Mutating a nanobody against an Aha1-like domain

The target was the Activator of Hsp90 ATPase homologue 1/2-like C-terminal domain-containing protein from Balneolaceae.

Target sequence: MSRQIKQTYRIQRSTEDVFDALLTPSQICTWWFAQTAIVIPEKNGLYAITWGEDIDNPDYISIATISELIRPERLVLSDFQYHSKEGDLPFDTDLQLEFSLSKENGGTVITVLQTGFPEDESADGFYNSCVQGWTETMTSFLSVLKEKKL

Starting nanobody, numbered sequentially along the chain: QVQLQESGGGLVQAGGSLRLSCAASEHIRNLMGGGWFRQAPGKEREFVAAILTYDDSTYYADSVKGRFTISRDNAKRTQYLQMSSLKPEDTAVYYCAARHGGPGGYRESAYAYWGQGTQVTVSS

Structure prediction before any mutation:
Amino acid sequence: MSRQIKQTYRIQRSTEDVFDALLTPSQICTWWFAQTAIVIPEKNGLYAITWGEDIDNPDYISIATISELIRPERLVLSDFQYHSKEGDLPFDTDLQLEFSLSKENGGTVITVLQTGFPEDESADGFYNSCVQGWTETMTSFLSVLKEKKL
Amino acid sequence: QVQLQESGGGLVQAGGSLRLSCAASEHIRNLMGGGWFRQAPGKEREFVAAILTYDDSTYYADSVKGRFTISRDNAKRTQYLQMSSLKPEDTAVYYCAARHGGPGGYRESAYAYWGQGTQVTVSS
């Protein structure tokens, strides 16, 4: 069995605009505070992001495969590989990340679902950090889209 | 390289107020936010408050909502935690921290910069 994180947010922007923000490298760098982003926006395409201060030596690198892309309502990222200056996670991970969008009252409801967190204690710190991390990240995402600074 | 330094801790009576400060030694590029954590003796370090750099949006642990306020002054590279209505349960070492964006993955990686901590003691 595994744990999950599921968070739902609402914003008065079209689903097309919200979905584009998830896939557009310049927008990803804005709302996710990323250093670089590379996206091949198709099934089996690359979804790769780096973070940190030094572009030649990123603090964190996340590499995933787009396992599902149904514009403008569904993006699934799978096969995550994480690279960090601080070393590997203390457990194996089969994380999957899903963004689901639907229309509501002229706006968008977006759900972030992340699955594959181990239930054992070795993953507790990582899981709790991701819960808080998604809350902060989605707050940034909504603020950026509201301001149209993408 | 970047160092965070807390100040403003001390002894305070229950119901009192205290303001913590945290200064960064230099500018941090691509900083998503700052935060405060605390650790009571024999307990795990826990989240207290965060502030995001884009628009100064704030987020608080339930245990401190309505009593604590995080803020920052970008020109001084400083963030603050204003604590009011203090309780003995707030007694802890308080750490300031700063983070880049990240996948929400490895917890220590999410907050890349940490201060040394400042003691807050709330007497009954």

All structures and effects on binding here are a prediction model's estimates, and none was measured.

The first variant, Leu52 to Lys, Ser109 to Thr and Tyr111 to Asn, was predicted to impair binding. In CDR2, Leu52 had rested against the target's helical residues Glu136 and Thr139, while the other two positions contributed little contact. The variant could not be placed reliably, but losing that leucine's packing is a plausible cause.

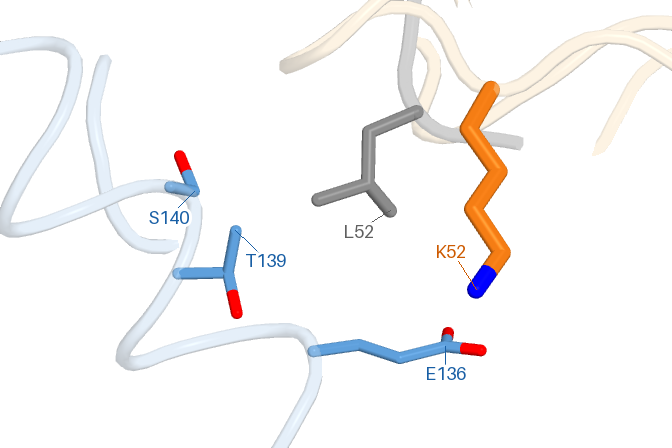
Leu52 to Lys near Glu136, Thr139 and Ser140, with the old side chain gray, the new one orange and target residues blue. The close-ups each come from a single predicted structure, whose polar contacts are dashed; the discussion ignores those that don't recur across predictions.

Arg29 to Pro, Leu52 to Asp and Ala110 to Val were together disfavored by the calculation, and their pose was uncertain. Arg29 in CDR1 had packed against the target's Glu53 and hydrogen bonded to it through the backbone. Proline lacks a backbone NH to donate, and aspartate at 52 could repel the target's Glu136.

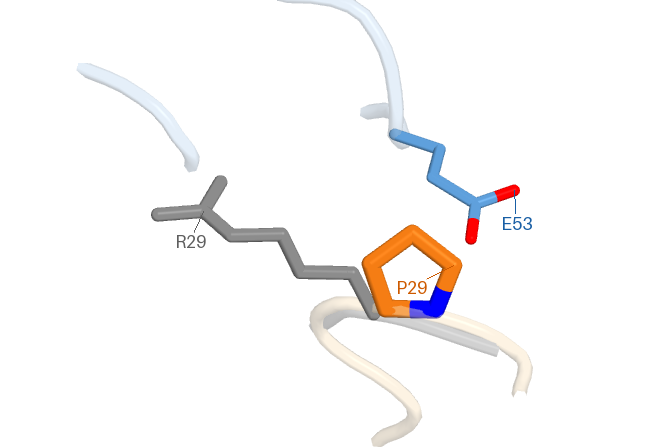
Arg29 to Pro near target Glu53, with the variant overlaid on the earlier pose.

Combining Met32 to Leu, Ser109 to Ala and Tyr111 to Lys was predicted to be damaging. Met32 in CDR1 had lain against the target's Phe33, Glu136 and Thr137. Branched leucine may fit there less well than flexible methionine, though no dependable pose emerged to show it.

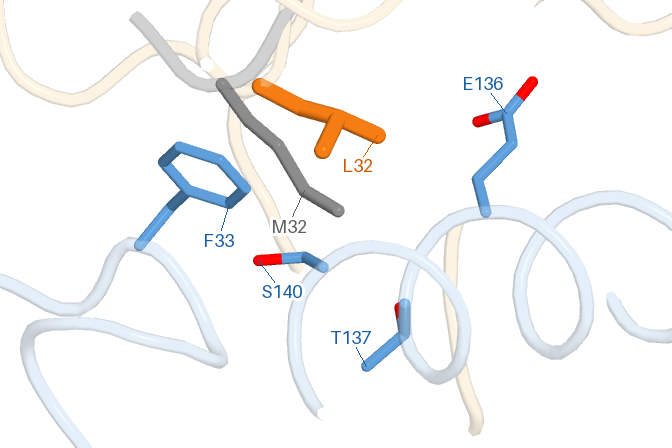
Met32 to Leu among target Phe33, Glu136, Thr137 and Ser140.

The calculation disfavored Leu52 to Asp paired with Tyr106 to Trp. Tyr106 in CDR3 had only grazed the target's Phe126 and Ser129, whereas the aspartate again put a negative charge by its Glu136. With the pose unresolved, the tryptophan's own effect was unknown.

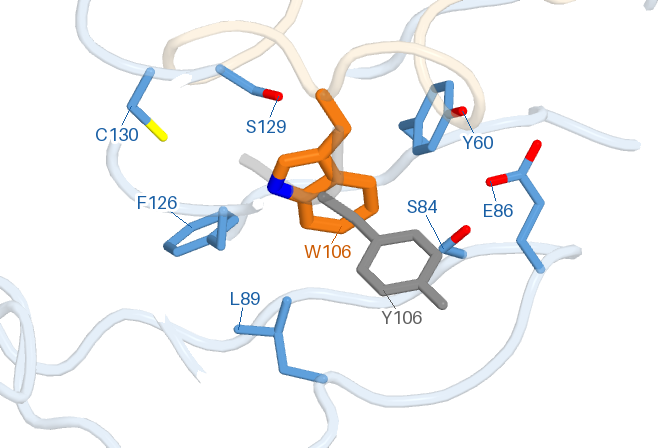
Tyr106 to Trp with target residues including Tyr60, Leu89, Phe126 and Ser129.

Arg29 to Lys, Leu52 to Gly and Gly102 to Leu were predicted to impair binding, and gave no clear placement. Gly102 in CDR3 had made a backbone hydrogen bond to the target's Trp32. Lysine kept the charge at 29, but glycine removed the side chain at 52, making lost packing a recurring suspect.

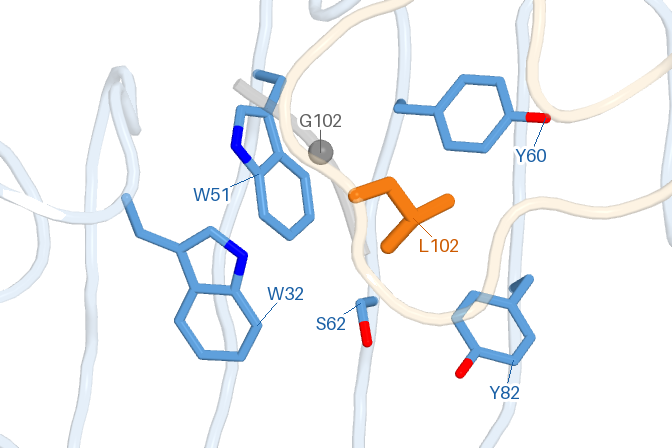
Gly102 to Leu near target Trp32, Trp51, Tyr60, Ser62 and Tyr82.

Next came His100 to Arg with Gly102 to Asp, a pair predicted to be damaging. His100 in CDR3 had sat against the target's Gly52 and Glu53. The model found no convincing arrangement, perhaps because the new charges suited the nearby aromatic surface poorly.

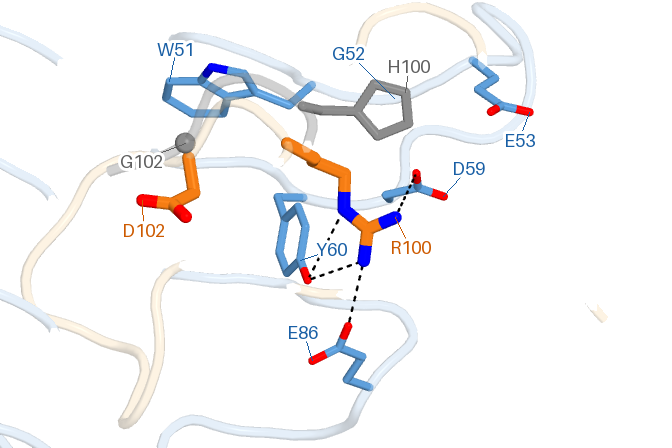
His100 to Arg and Gly102 to Asp near target Trp51, Gly52, Glu53 and Tyr60.

A variant carrying Arg29 to Lys, Gly101 to Phe and Tyr111 to Asn was disfavored by the calculation. Gly101 in CDR3 had just brushed the target's Trp32, Phe33 and Trp51. A phenyl ring might crowd them, although the pose was too uncertain to tell.

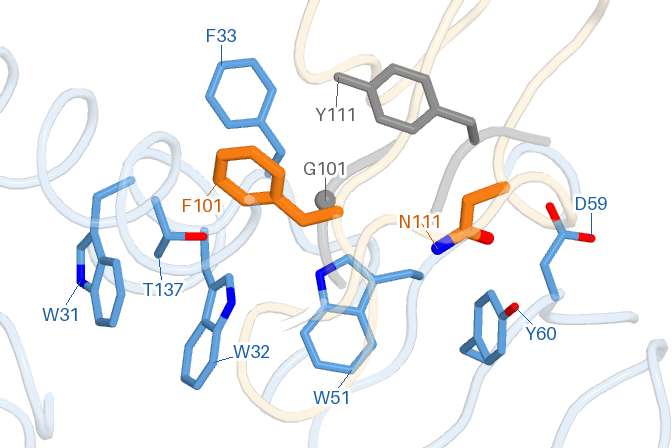
Gly101 to Phe and Tyr111 to Asn, with target residues including Trp32, Phe33 and Trp51.

Changing Gly101 to Thr and Gly102 to Phe was predicted to impair binding and left the complex poorly defined. Glycine allows backbone angles that other residues resist, so replacing both may have strained the stretch that hydrogen bonded to the target's Trp32.

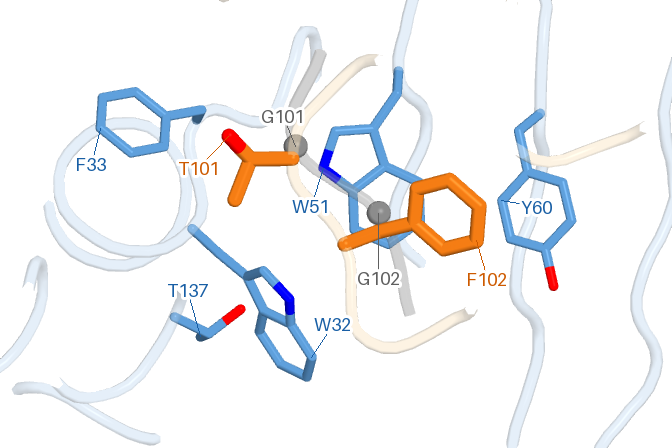
Gly101 to Thr and Gly102 to Phe near target Trp32, Phe33, Trp51 and Tyr60.

His100 to Val with Pro103 to Glu was predicted to be damaging, so the starting nanobody remained the running best. Pro103 in CDR3 had nestled against the target's strand residues Trp51 and Tyr82. No trustworthy pose resulted, but glutamate is a poor chemical substitute for a compact nonpolar ring among aromatics.

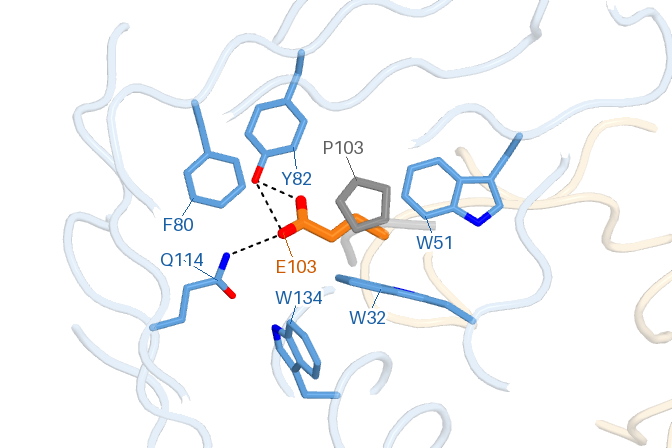
Pro103 to Glu with target residues including Trp32, Trp51, Tyr82 and Trp134.

Tyr54 to Ser, Gly105 to Phe and Tyr106 to Trp were predicted to improve binding greatly, and this variant became the running best. Where Gly105 had hardly made contact, phenylalanine packed against the target's Tyr82, Leu89, Leu95, Phe126 and Cys130. Trp106 reached the target's Tyr60, Tyr82, Ser84 and Leu89.

In CDR2, Ser54 gave up the tyrosine's packing on the target's Phe33, Ser143, Val144 and Glu147, but hydrogen bonded to Ser140 and, through its backbone, to Ser143. The binder's Asp55 went from hydrogen bonding with Ser143 to simply touching it. Covering the hydrophobic patch probably helped, though the three mutations could not be credited separately.

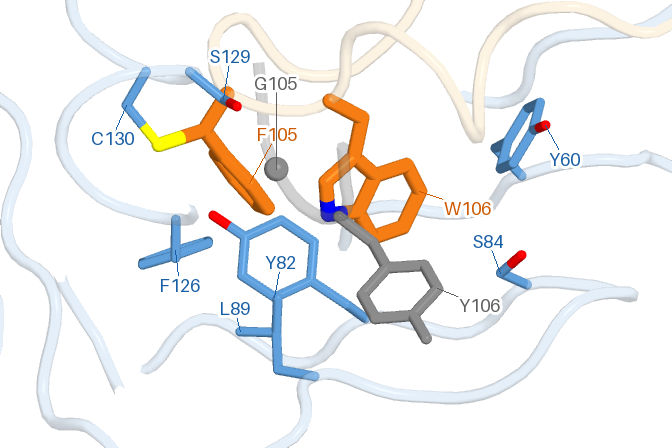
Gly105 to Phe and Tyr106 to Trp among target Tyr60, Tyr82, Leu89, Phe126 and Cys130.

On this new background, Gly101 to Arg with Gly104 to Lys was strongly disfavored by the calculation. Gly104 had shared a backbone hydrogen bond with the target's Trp134. The pose became unreliable, possibly because long, charged side chains are costly to bury in this largely nonpolar region.

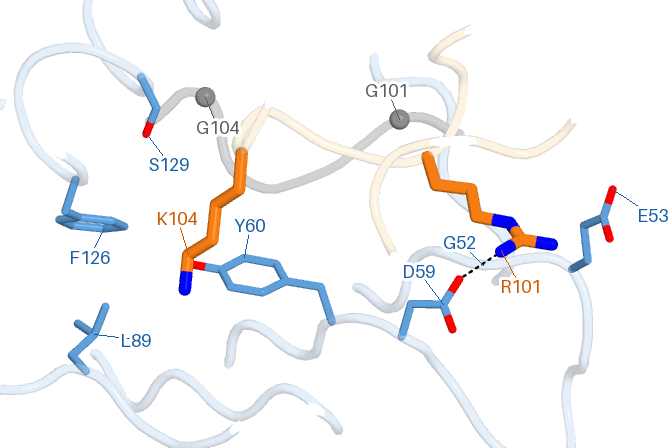
Gly101 to Arg and Gly104 to Lys, with target residues including Glu53, Tyr60, Leu89 and Phe126.

Leu31 to Glu, Asp55 to Asn and Gly102 to Arg were predicted to be highly damaging. Leu31 in CDR1 had skimmed the target's Phe33, and Asp55 had touched its Ser143. Charge at 102, near the target's Trp32, was again a possible culprit, but there was no credible pose to check.

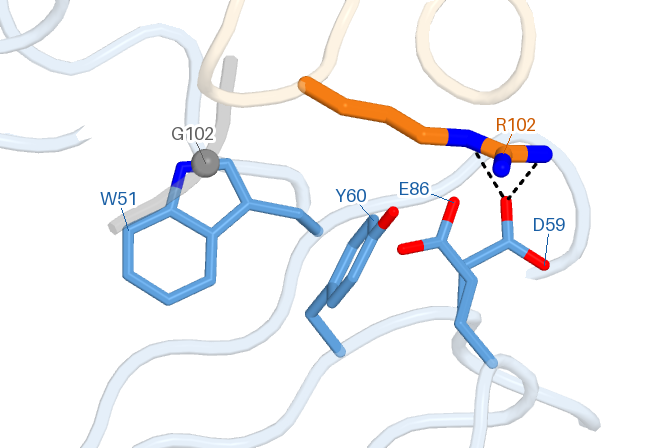
Gly102 to Arg near target Trp51, Asp59, Tyr60 and Glu86.

The calculation also heavily disfavored Leu31 to Ile, Gly104 to Lys and Ser109 to Arg, without settling on a pose. Ser109 in CDR3 had by now formed a backbone hydrogen bond to the target's Tyr60. Lysine at 104 was common to this variant and an earlier disfavored one, which suggested it as a cause.

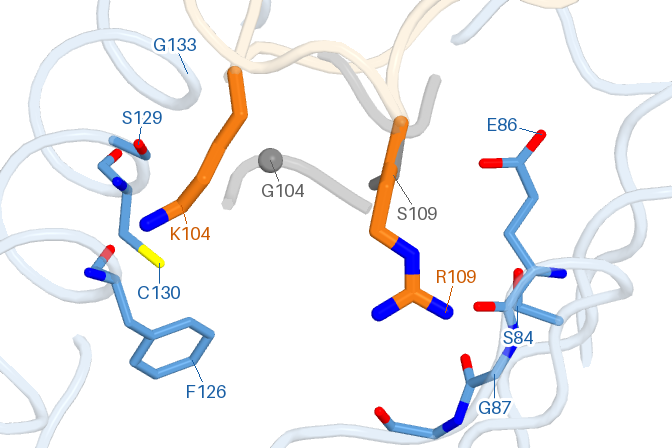
Gly104 to Lys and Ser109 to Arg near target Glu86, Phe126 and Cys130, overlaid on the earlier pose.

Gly104 to Leu with Arg107 to Pro was predicted to be advantageous and became the running best. Leu104 lost the backbone bond to the target's Trp134 and made only light contact. Pro107 stayed against the target's Ser129 but gave up arginine's packing on Gln132 and salt bridge to Glu136.

Elsewhere in CDR3, Gly101 gained a backbone bond to the target's Phe33 and Pro103 reached Tyr60, while Phe105 left Cys130 and Trp106 left Tyr82. These contacts do not readily explain the gain, though a stiffer loop might.

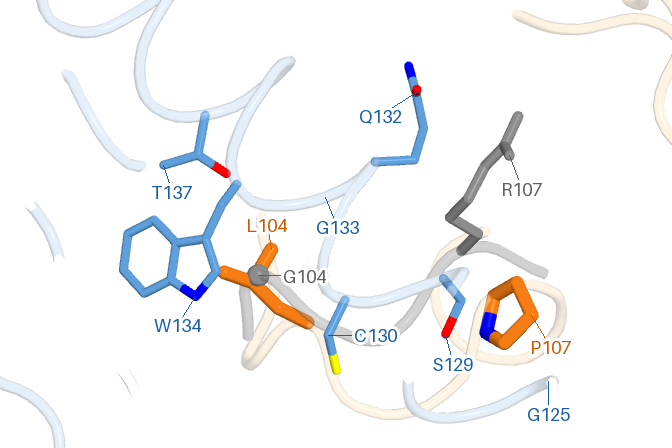
Gly104 to Leu and Arg107 to Pro near target Ser129, Cys130, Gln132 and Trp134.

Tyr59 to Leu with Gly102 to Arg was predicted to impair binding severely, and the placement was doubtful. Tyr59 in CDR2 had lain along the target's Thr135 and Glu136 and hydrogen bonded to Thr139. Leucine has no hydroxyl for such a bond, but arginine at 102 could equally have been responsible.

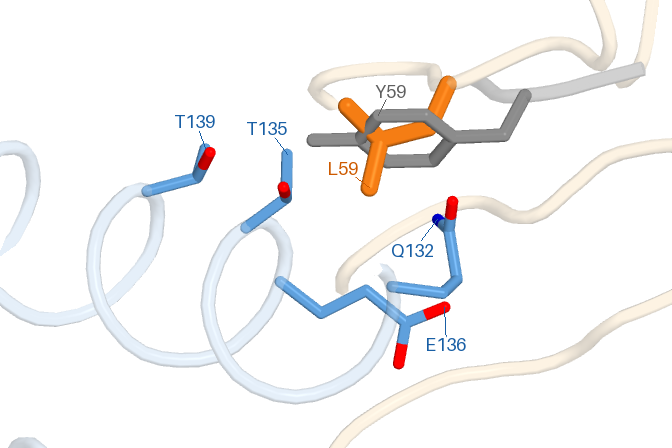
Tyr59 to Leu beside target Gln132, Thr135, Glu136 and Thr139.

Gly34 to Leu, Gly102 to Met and Ser109 to His were favored by the calculation, giving a new running best. Met102 kept the backbone bond to the target's Trp32 and added packing on Tyr60. His109 kept its backbone bond to Tyr60 and reached the target's Glu86. Position 34 in CDR1 had no lasting target contact before or after.

The binder's Ile28 also met the target's Glu53, His100 shifted from Glu53 to Trp51, Gly101 moved its backbone bond from Phe33 to Trp51, and Met32 left Glu136. Uncharged, unbranched methionine may fit where leucine, phenylalanine, aspartate and arginine had not, although each came with other mutations.

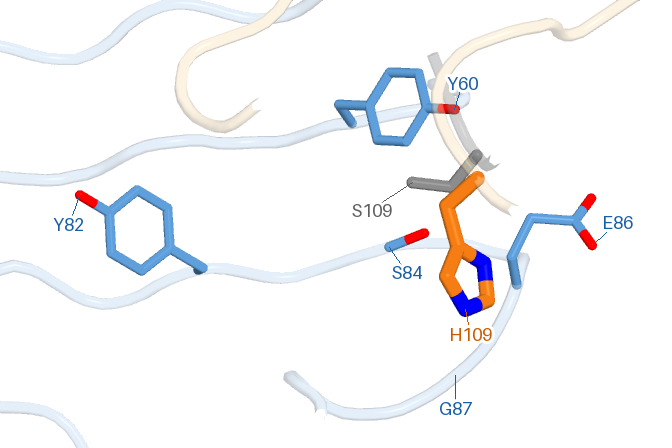
Ser109 to His near target Tyr60, Tyr82, Ser84, Glu86 and Gly87.

Asp55 to Gln with Ala110 to Arg was predicted to be very damaging. Yet Gln55 added a hydrogen bond to the target's Ser143, and Arg110, replacing an alanine that scarcely met the target's Tyr60, hydrogen bonded to Ser129 and formed a salt bridge with Glu136. Met32 regained Glu136 too. Against that, Ile28 lost the target's Glu53, Gly101 its bond to Trp51, and Phe105 a contact with Ser129. The loops may have been displaced, but the contacts hardly explain so large a drop.

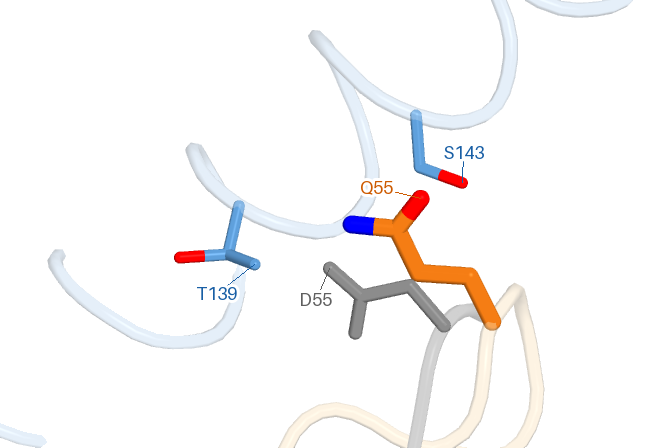
Asp55 to Gln beside target Thr139 and Ser143.

Ser54 to Trp, His100 to Gln and Pro103 to Ala were strongly disfavored by the calculation and yielded no reliable complex. Tryptophan removed the small hydroxyl side chain by the target's Ser140, while the other mutations replaced rings that had packed against its Trp51. Any of these could have mattered.

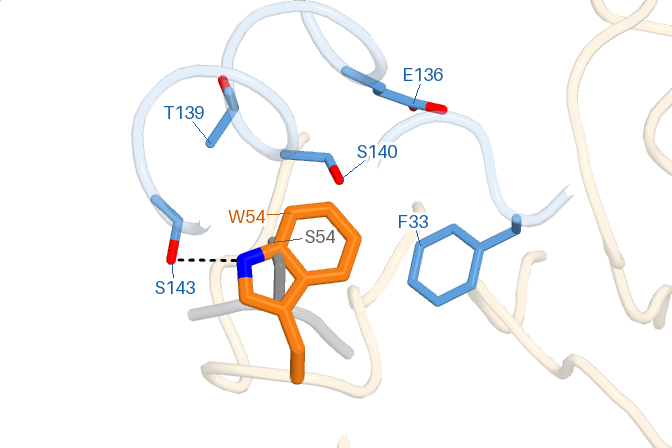
Ser54 to Trp near target Phe33, Glu136, Thr139, Ser140 and Ser143.

The best design overall carried Leu34, Ser54, Met102, Leu104, Phe105, Trp106, Pro107 and His109. It was predicted to bind far better than the start, with a confidently modelled interface.

Final sequence: QVQLQESGGGLVQAGGSLRLSCAASEHIRNLMGLGWFRQAPGKEREFVAAILTSDDSTYYADSVKGRFTISRDNAKRTQYLQMSSLKPEDTAVYYCAARHGMPLFWPEHAYAYWGQGTQVTVSS

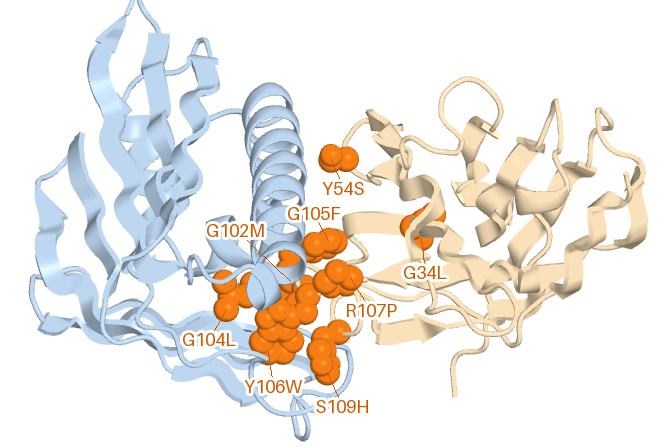
The final complex, with the target pale blue, the binder pale orange and side chains that differ from the start as orange spheres.

For this target, the predictions favor a CDR3 that covers the hydrophobic patch of Tyr82, Leu89, Leu95, Phe126 and Cys130 with large nonpolar side chains. In the final model the binder's Leu104 held that patch in place of Phe105, which lay on the target's Ser129 and Gly133, while Trp106 met Pro90 and Phe126. Near the target's Trp32, Trp51 and Tyr60, they favor histidine at 100, glycine at 101, methionine at 102 and proline at 103, supported by backbone hydrogen bonds, including one from His109.

Along the target's helix from Gln132 to Ser143, the favored binder residues were Leu52 for packing, a small hydrogen-bonding Ser54, Tyr59 with its hydroxyl, and Arg99, never mutated, salt bridged to Glu136. In CDR1, Met32 covered the target's Phe33 and Arg29's backbone held Glu53.

The predictions argue against charge at binder positions 101 to 104, against replacing Leu52 with a charged residue or glycine, and against counting on extra polar contacts alone. Because every variant carried several mutations, these preferences are inferences from combinations.